The starting design is a nanobody that sits against a largely helical face of the bacterial protein Hepn, using all three CDR loops and part of its framework. Every structure and outcome here reflects a computational model's view of the interface, with nothing measured in a laboratory. Residues are numbered sequentially along each chain, not by an antibody scheme.

Target: MGTAKQTEEWFKQAEYDLGTAEAMFRSRRYIYTVFMCHLCLEKALKGLLSKRGHVPMKSHDLVFLLDRIGADIPEQHAEFLEMLNEVSVPTRYPDELDQMVAQYPRKRAAEILELCREVYTWLKNCL

Starting nanobody: EVQLVESGGGLVQPGGSLRLSCTASGMILIGFFMGWYRQAPGNQRELAATIFSDGGTDYADSVKGRFTISRDKNTVYLQMNSLKPEDTAVYYCHLFALTREDGISLYWGQGTQVTVSS

Backbone model:
Amino acid sequence: MGTAKQTEEWFKQAEYDLGTAEAMFRSRRYIYTVFMCHLCLEKALKGLLSKRGHVPMKSHDLVFLLDRIGADIPEQHAEFLEMLNEVSVPTRYPDELDQMVAQYPRKRAAEILELCREVYTWLKNCL
Amino acid sequence: EVQLVESGGGLVQPGGSLRLSCTASGMILIGFFMGWYRQAPGNQRELAATIFSDGGTDYADSVKGRFTISRDKNTVYLQMNSLKPEDTAVYYCHLFALTREDGISLYWGQGTQVTVSS
């Protein structure tokens, strides 16, 4: 392979992440559903940024990435990205994962997964 | 740097068995789950089997009862029995983990070919 189209590769990987989120939801692994939704949208945002040049490869900040894109995103989608951005990644203390599991019962994870699909579709259509 | 090294693929007759392995290395802070995607020619990738850090497992319906995923330390194994031609695919090991350099990320192996034919 020569270099795959960078934007296309980002969205291909985002699609895999969304499929994994759906699989985690079916397996009743709701915290992992939420983490995969975050990763899906991070990659979709990076995919859009790749059309403009530099992608901040180390950033996981959805709001920062959205701001760099400068698109007229619907307010409800921006609000969802802000909420999802607040999902903390346990970086130091594995015990925090158990506490986070309790915060994402099935109903909350289902709502996040549905909103993730809506935002992902919107971002993909910005191509 | 996180690396996944796969082995165990090959050519086998229908009804046969293969055992895949995948060893993870690198600076992994928390390993959430590992497993195997597969991709047949012309198809999208399918999540075939997963083992979670708590020992739980999950399987795609198409492989349930025939495939068994297991773990020994940093290595996961996929025992594939009663293989069928439709199991022919490239099998990709994957790891979902928290790492110091990349945060929460999904890592992939290079893939190993499994071919089931007469």

The binder's Phe32, Phe33, Phe52 and Phe96 cover a hydrophobic patch formed by target Met24, Tyr32, Phe35, Met36 and Leu97. Around it, binder Asp54 forms a salt bridge with Arg29, while Tyr37, Asp58 and Asp102 hydrogen-bond to target Thr20, Ser27 and His60, respectively. Each step mutates the baseline, the best design so far.

Step 1, D54M/D102N, replaces the CDR2 aspartate paired with target Arg29 and the CDR3 aspartate that has a backbone hydrogen bond to target His60. The variant ranks far lower, and the model cannot place it reliably. Methionine cannot form the salt bridge, a plausible cost, but the two mutations are not separated here.

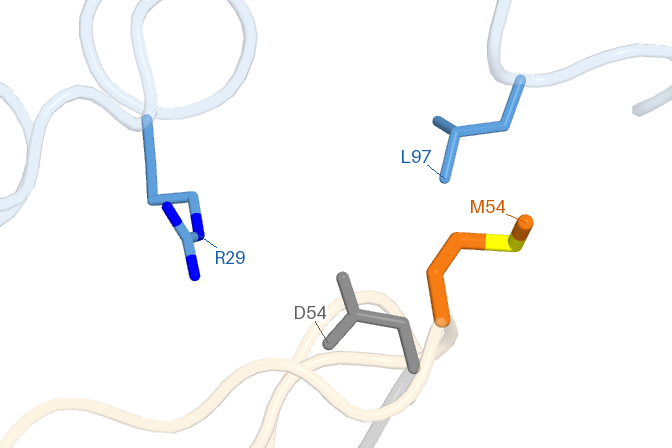
D54M near target Arg29 and Leu97, with the old side chain in gray, the new one in orange and target residues in blue. Each close-up shows one of several predicted models, with close polar atoms joined by dashes; a bond that most other predictions lack is treated as absent in the text.

Step 2 tests D54Q alone, exchanging the partner of target Arg29 for a neutral amide. Predicted binding is much weaker, again without a dependable pose. Glutamine can still hydrogen-bond, so polarity alone seems insufficient opposite this arginine.

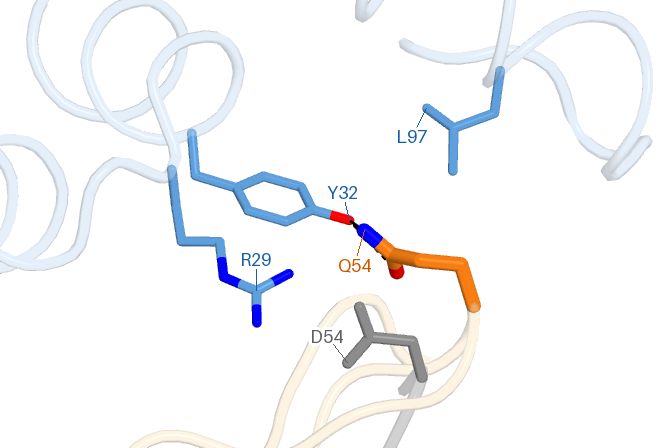
D54Q with target Arg29, Tyr32 and Leu97.

In step 3, D102T changes only the residue with the backbone bond to target His60. Predicted binding is reduced, and the binder's position becomes uncertain. The contacts do not explain this, although a β-branched threonine may favor a different loop shape.

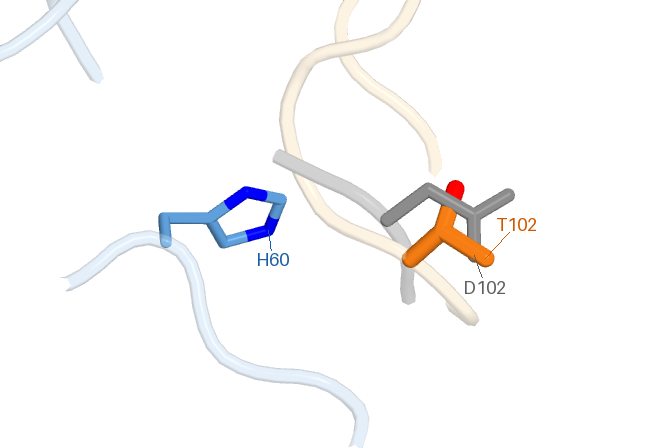
D102T beside target His60.

Step 4, I30L/T50V, alters a CDR1 residue resting on target Pro94 and a CDR2 residue with no steady contact. This design ranks higher and becomes the baseline. Leu30 keeps the Pro94 contact, and Val50 still has no consistent partner. Elsewhere, binder Phe33 gains target Thr20, and framework Trp108 meets target Tyr16. The binder may be seated more snugly, though neither mutation can be credited alone.

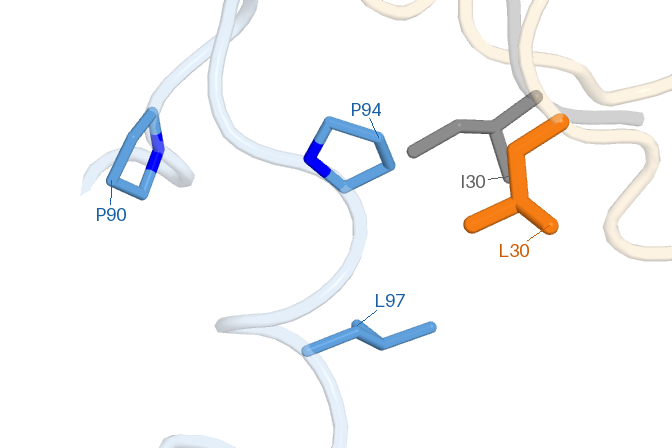
I30L with target Pro90, Pro94 and Leu97.

Step 5, F52Y, adds a hydroxyl to the CDR2 ring lying against target Met24, Ser27, Arg29 and Tyr32. Predicted binding is much weaker, and no reliable arrangement emerges. The site may lack the room or the hydrogen-bond partner that a polar ring needs.

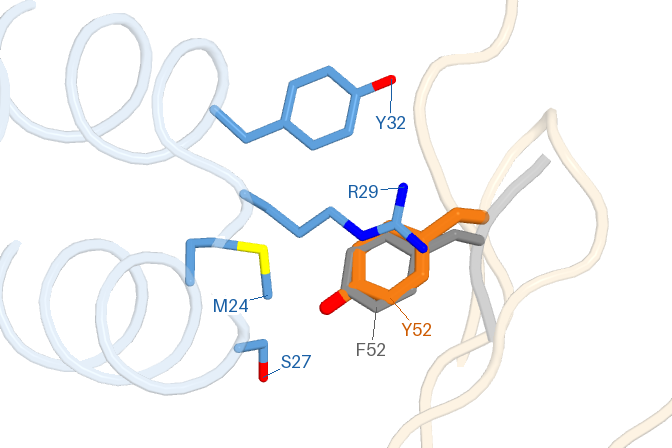
F52Y among target Met24, Ser27, Arg29 and Tyr32.

Step 6 combines D58S/F96I. In CDR2, Asp58 hydrogen-bonds to target Ser27, and in CDR3, Phe96 contacts target Phe35 and Met36. The pair ranks far below the baseline, leaving the binding mode unresolved. Serine may be too short to reach its partner, or β-branched isoleucine may fit the patch poorly.

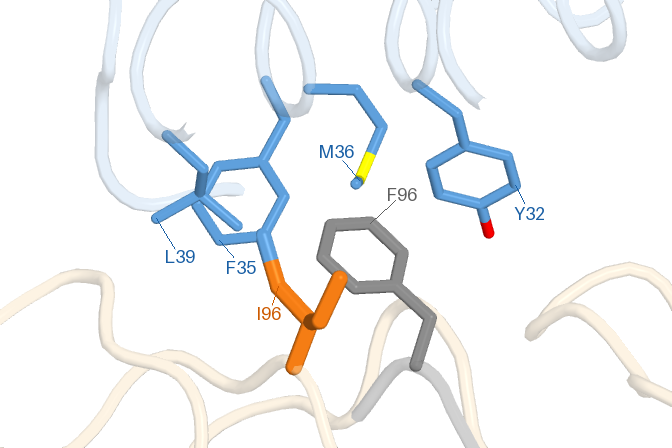
F96I with target Tyr32, Phe35, Met36 and Leu39.

Step 7, F52Y/L98P, revisits the ring beside target Met24 and Tyr32 and also replaces the CDR3 leucine touching target Thr91. Predicted binding is sharply reduced, with no trustworthy placement. Because F52Y does this by itself, the step says little about proline.

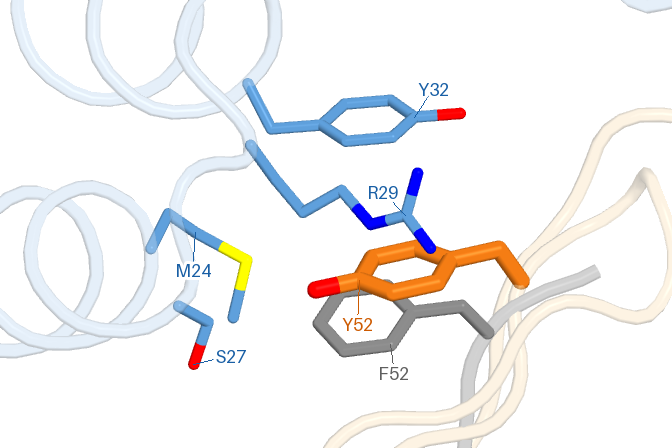
F52Y and the surrounding target Met24, Ser27, Arg29 and Tyr32.

Step 8 makes two CDR3 mutations, F96L/R100E. Phe96 lies against target Phe35 and Met36, whereas Arg100 has no lasting contact. Predicted binding is improved, and both are carried forward. Leu96 retains both partners, and Glu100 gains a backbone hydrogen bond to target Arg92, although binder Leu98 loses Thr91 and Ile104 loses Val89. Leucine may fit more easily, or the charge reversal may suit the nearby arginine; their shares are unknown.

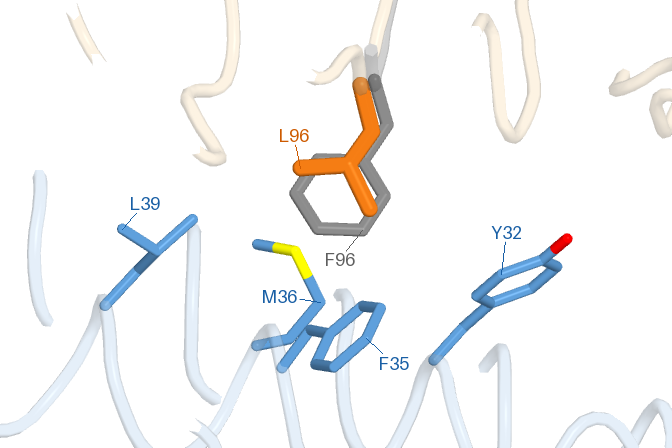
F96L facing target Tyr32, Phe35, Met36 and Leu39.

In step 9, D54N/L96F neutralizes the aspartate bridging to target Arg29 and restores the ring opposite Phe35 and Met36. The result ranks far lower. Asn54 only grazes target Arg29 and Tyr93, while Phe96 keeps its partners and adds Tyr32. Binder Leu30 gains Tyr93, and Ile104 trades Pro90 for Val89. Asparagine is close to aspartate in size, so the lost charge is the likely cause, consistent with steps 1 and 2, though Phe96 may contribute.

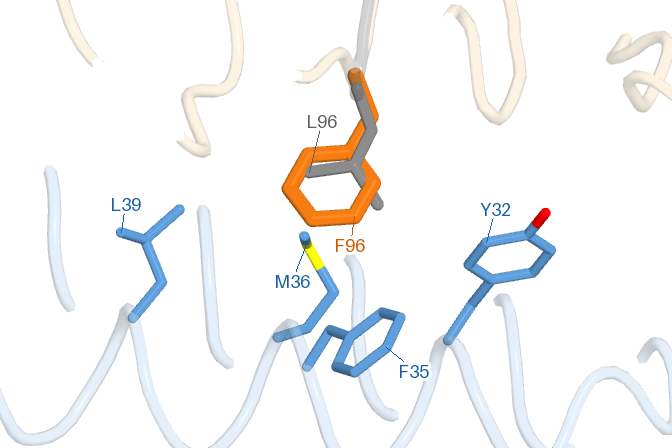
L96F with target Tyr32, Phe35, Met36 and Leu39.

Step 10, D58L, puts a hydrophobic side chain in place of the one hydrogen-bonded to target Ser27. Predicted binding is essentially unchanged, and the baseline keeps Asp58. Leu58 rests against target Ala23 and Ser27, and binder Ser105 gains a hydrogen bond to His60. These contacts may offset the lost bond, which appears replaceable.

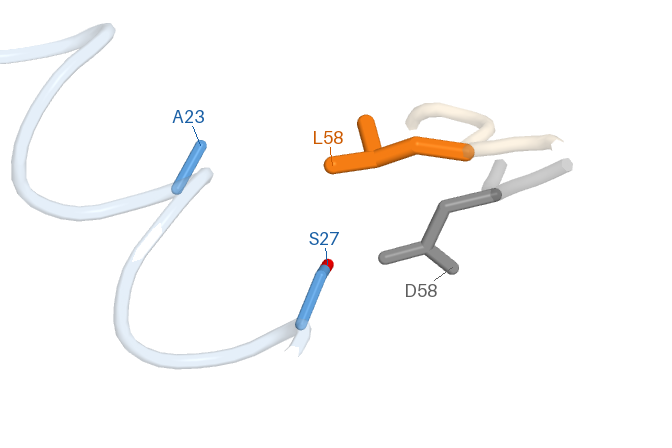
D58L next to target Ala23 and Ser27.

Step 11, F32L/L98G, shrinks two side chains. CDR1 Phe32 touches target Tyr32, Phe35 and Leu97, and binder Leu98 now touches Pro90 and Arg92. Predicted binding is weaker. Leu32 holds Tyr32 and Phe35 but no longer reaches Leu97, and Gly98 has no steady partner. Reduced hydrophobic coverage at either site, or a looser CDR3, could be responsible.

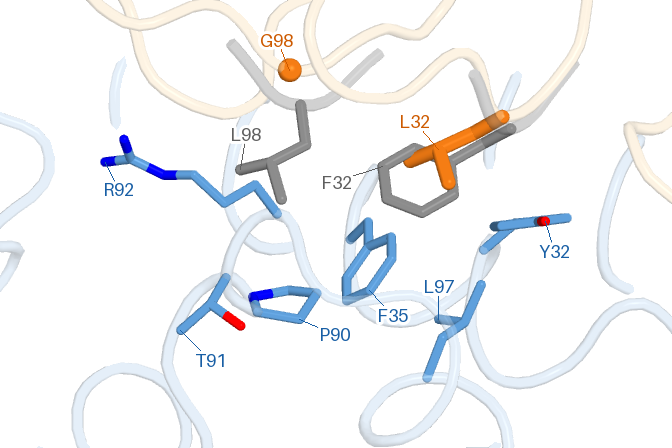
F32L/L98G with target Tyr32, Phe35, Pro90, Thr91, Arg92 and Leu97.

Step 12, L106D, introduces a charge where a CDR3 leucine contacts target Met36. The variant ranks higher and is adopted as the baseline. Asp106 forms a salt bridge with target Lys43 and lies against Leu39. It also sits close to the like-charged target Asp17, but attraction to the lysine apparently outweighs that repulsion.

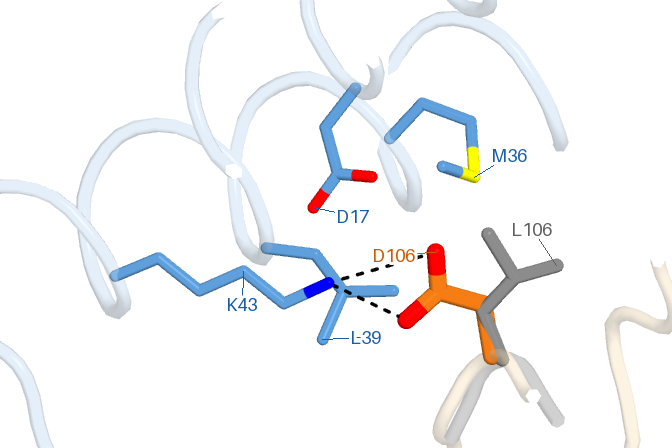
L106D among target Asp17, Met36, Leu39 and Lys43.

Step 13, F52H, places an imidazole where the phenyl ring meets target Met24, Arg29 and Tyr32. Predicted binding is greatly reduced, and the model finds no convincing pose. Together with F52Y, this suggests that aromaticity is not enough and the site prefers a nonpolar ring.

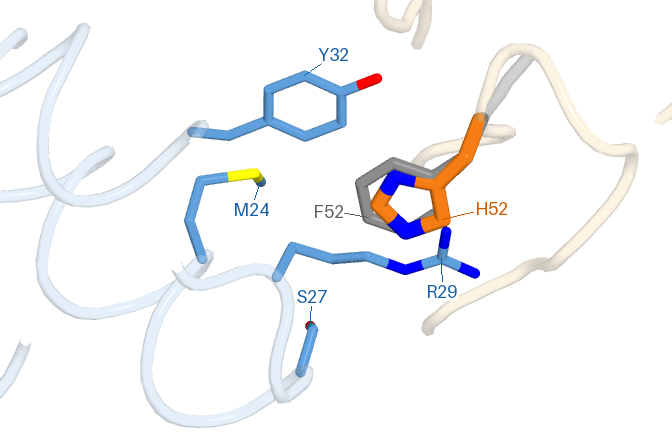
F52H, overlaid on the baseline pose, with target Met24, Ser27, Arg29 and Tyr32.

Step 14 is V50T/L98P. In the current baseline, Val50 contacts target Met24, and Leu98 only brushes target Thr91. Predicted binding is far weaker. Thr50 makes marginal contact with Met24, as does Pro98 with Val89 and Pro90. Binder Phe32 and Ile104 gain target Val89, but Phe33 loses Thr20, Ile104 loses Pro90, and Asp102 loses its His60 bond. Proline may distort CDR3, and threonine's hydroxyl may suit the methionine less well.

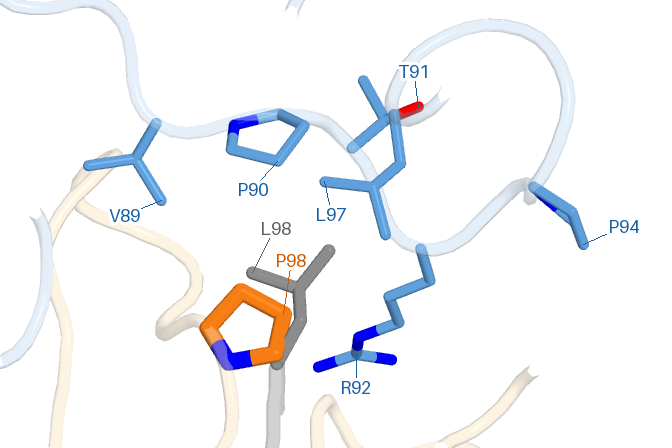
L98P near target Val89, Pro90, Thr91, Arg92, Pro94 and Leu97.

Step 15, F33S, removes the CDR1 ring spanning target Thr20, Met24 and Tyr32. The design ranks much lower and cannot be positioned with confidence. A small polar serine probably leaves a gap over the hydrophobic patch.

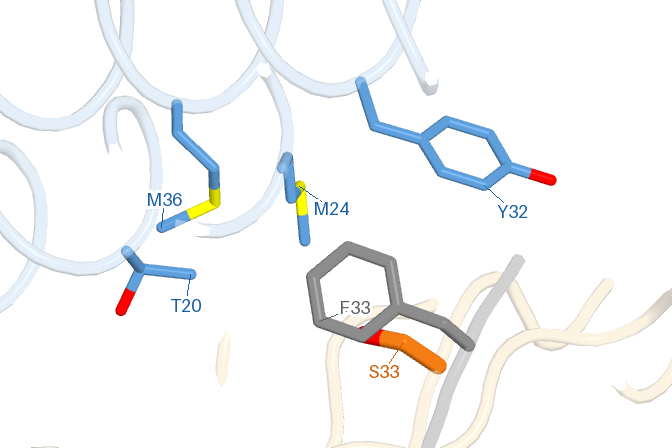
F33S with target Thr20, Met24, Tyr32 and Met36.

Step 16, L98P/D106F, replaces the leucine skimming target Thr91 and the aspartate that pairs with target Lys43, near Leu39 and Asp17. Predicted binding is strongly reduced. Phe106 contacts target Thr20 and Met36 without the salt bridge, and Pro98 scarcely reaches Pro90. Binder Ile104 gains Leu39, but Phe32 loses Leu97, and the Asp102 bond to His60 disappears. That bond is also lost in step 14, which points to proline disturbing the loop, probably compounded here by the missing charge.

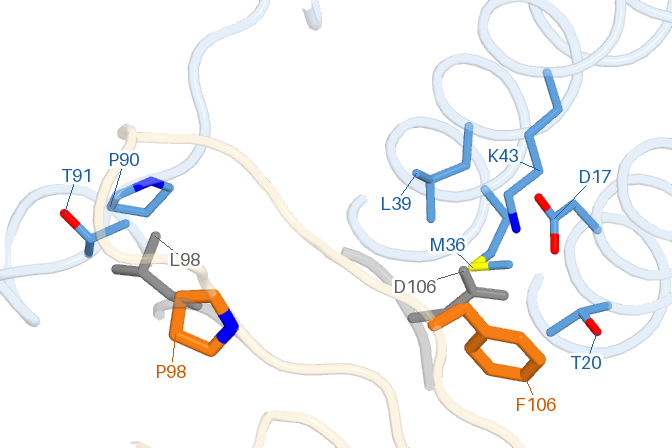
L98P/D106F with target Asp17, Thr20, Met36, Leu39, Lys43, Pro90 and Thr91.

The best design overall is the baseline from step 12, carrying I30L/T50V/F96L/R100E/L106D. It ranks far higher than the start, and its predicted interface is moderately confident.

Final nanobody: EVQLVESGGGLVQPGGSLRLSCTASGMILLGFFMGWYRQAPGNQRELAAVIFSDGGTDYADSVKGRFTISRDKNTVYLQMNSLKPEDTAVYYCHLLALTEEDGISDYWGQGTQVTVSS

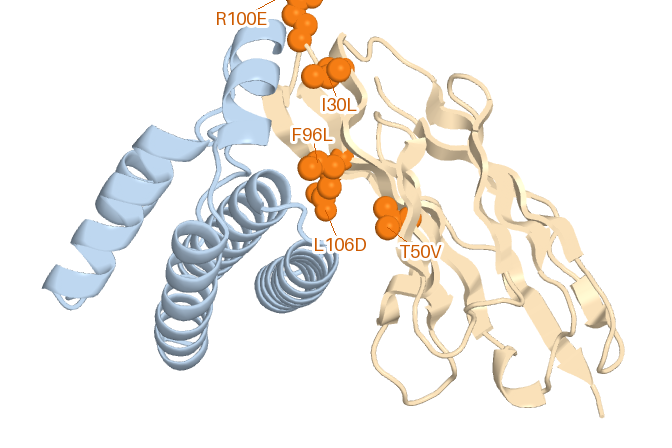
The final complex, with the target in pale blue, the binder in pale orange and the side chains that differ from the start as orange spheres.

Against Hepn, the predictions favor a hydrophobic center flanked by two acidic side chains. The center is binder Phe33 and Phe52 over target Met24 and Tyr32, supported by Phe32, Val50, Leu96 and Ile104, with the evidence for the supporting residues coming only from paired mutations or contacts. The acids are Asp54, opposite target Arg29, and Asp106, opposite target Lys43. Framework Tyr37 on target Thr20, and Arg45 and Trp108 on target Tyr16, complete the interface but are untested. Position 58 accepts aspartate or leucine, and position 102 does better with aspartate than threonine.

The predictions disfavor neutral residues at 54, polar rings at 52 and a small polar residue at 33. They also argue against proline or glycine at 98, though neither is tested alone. Additional hydrophobic contacts do not appear to compensate for losing either salt bridge.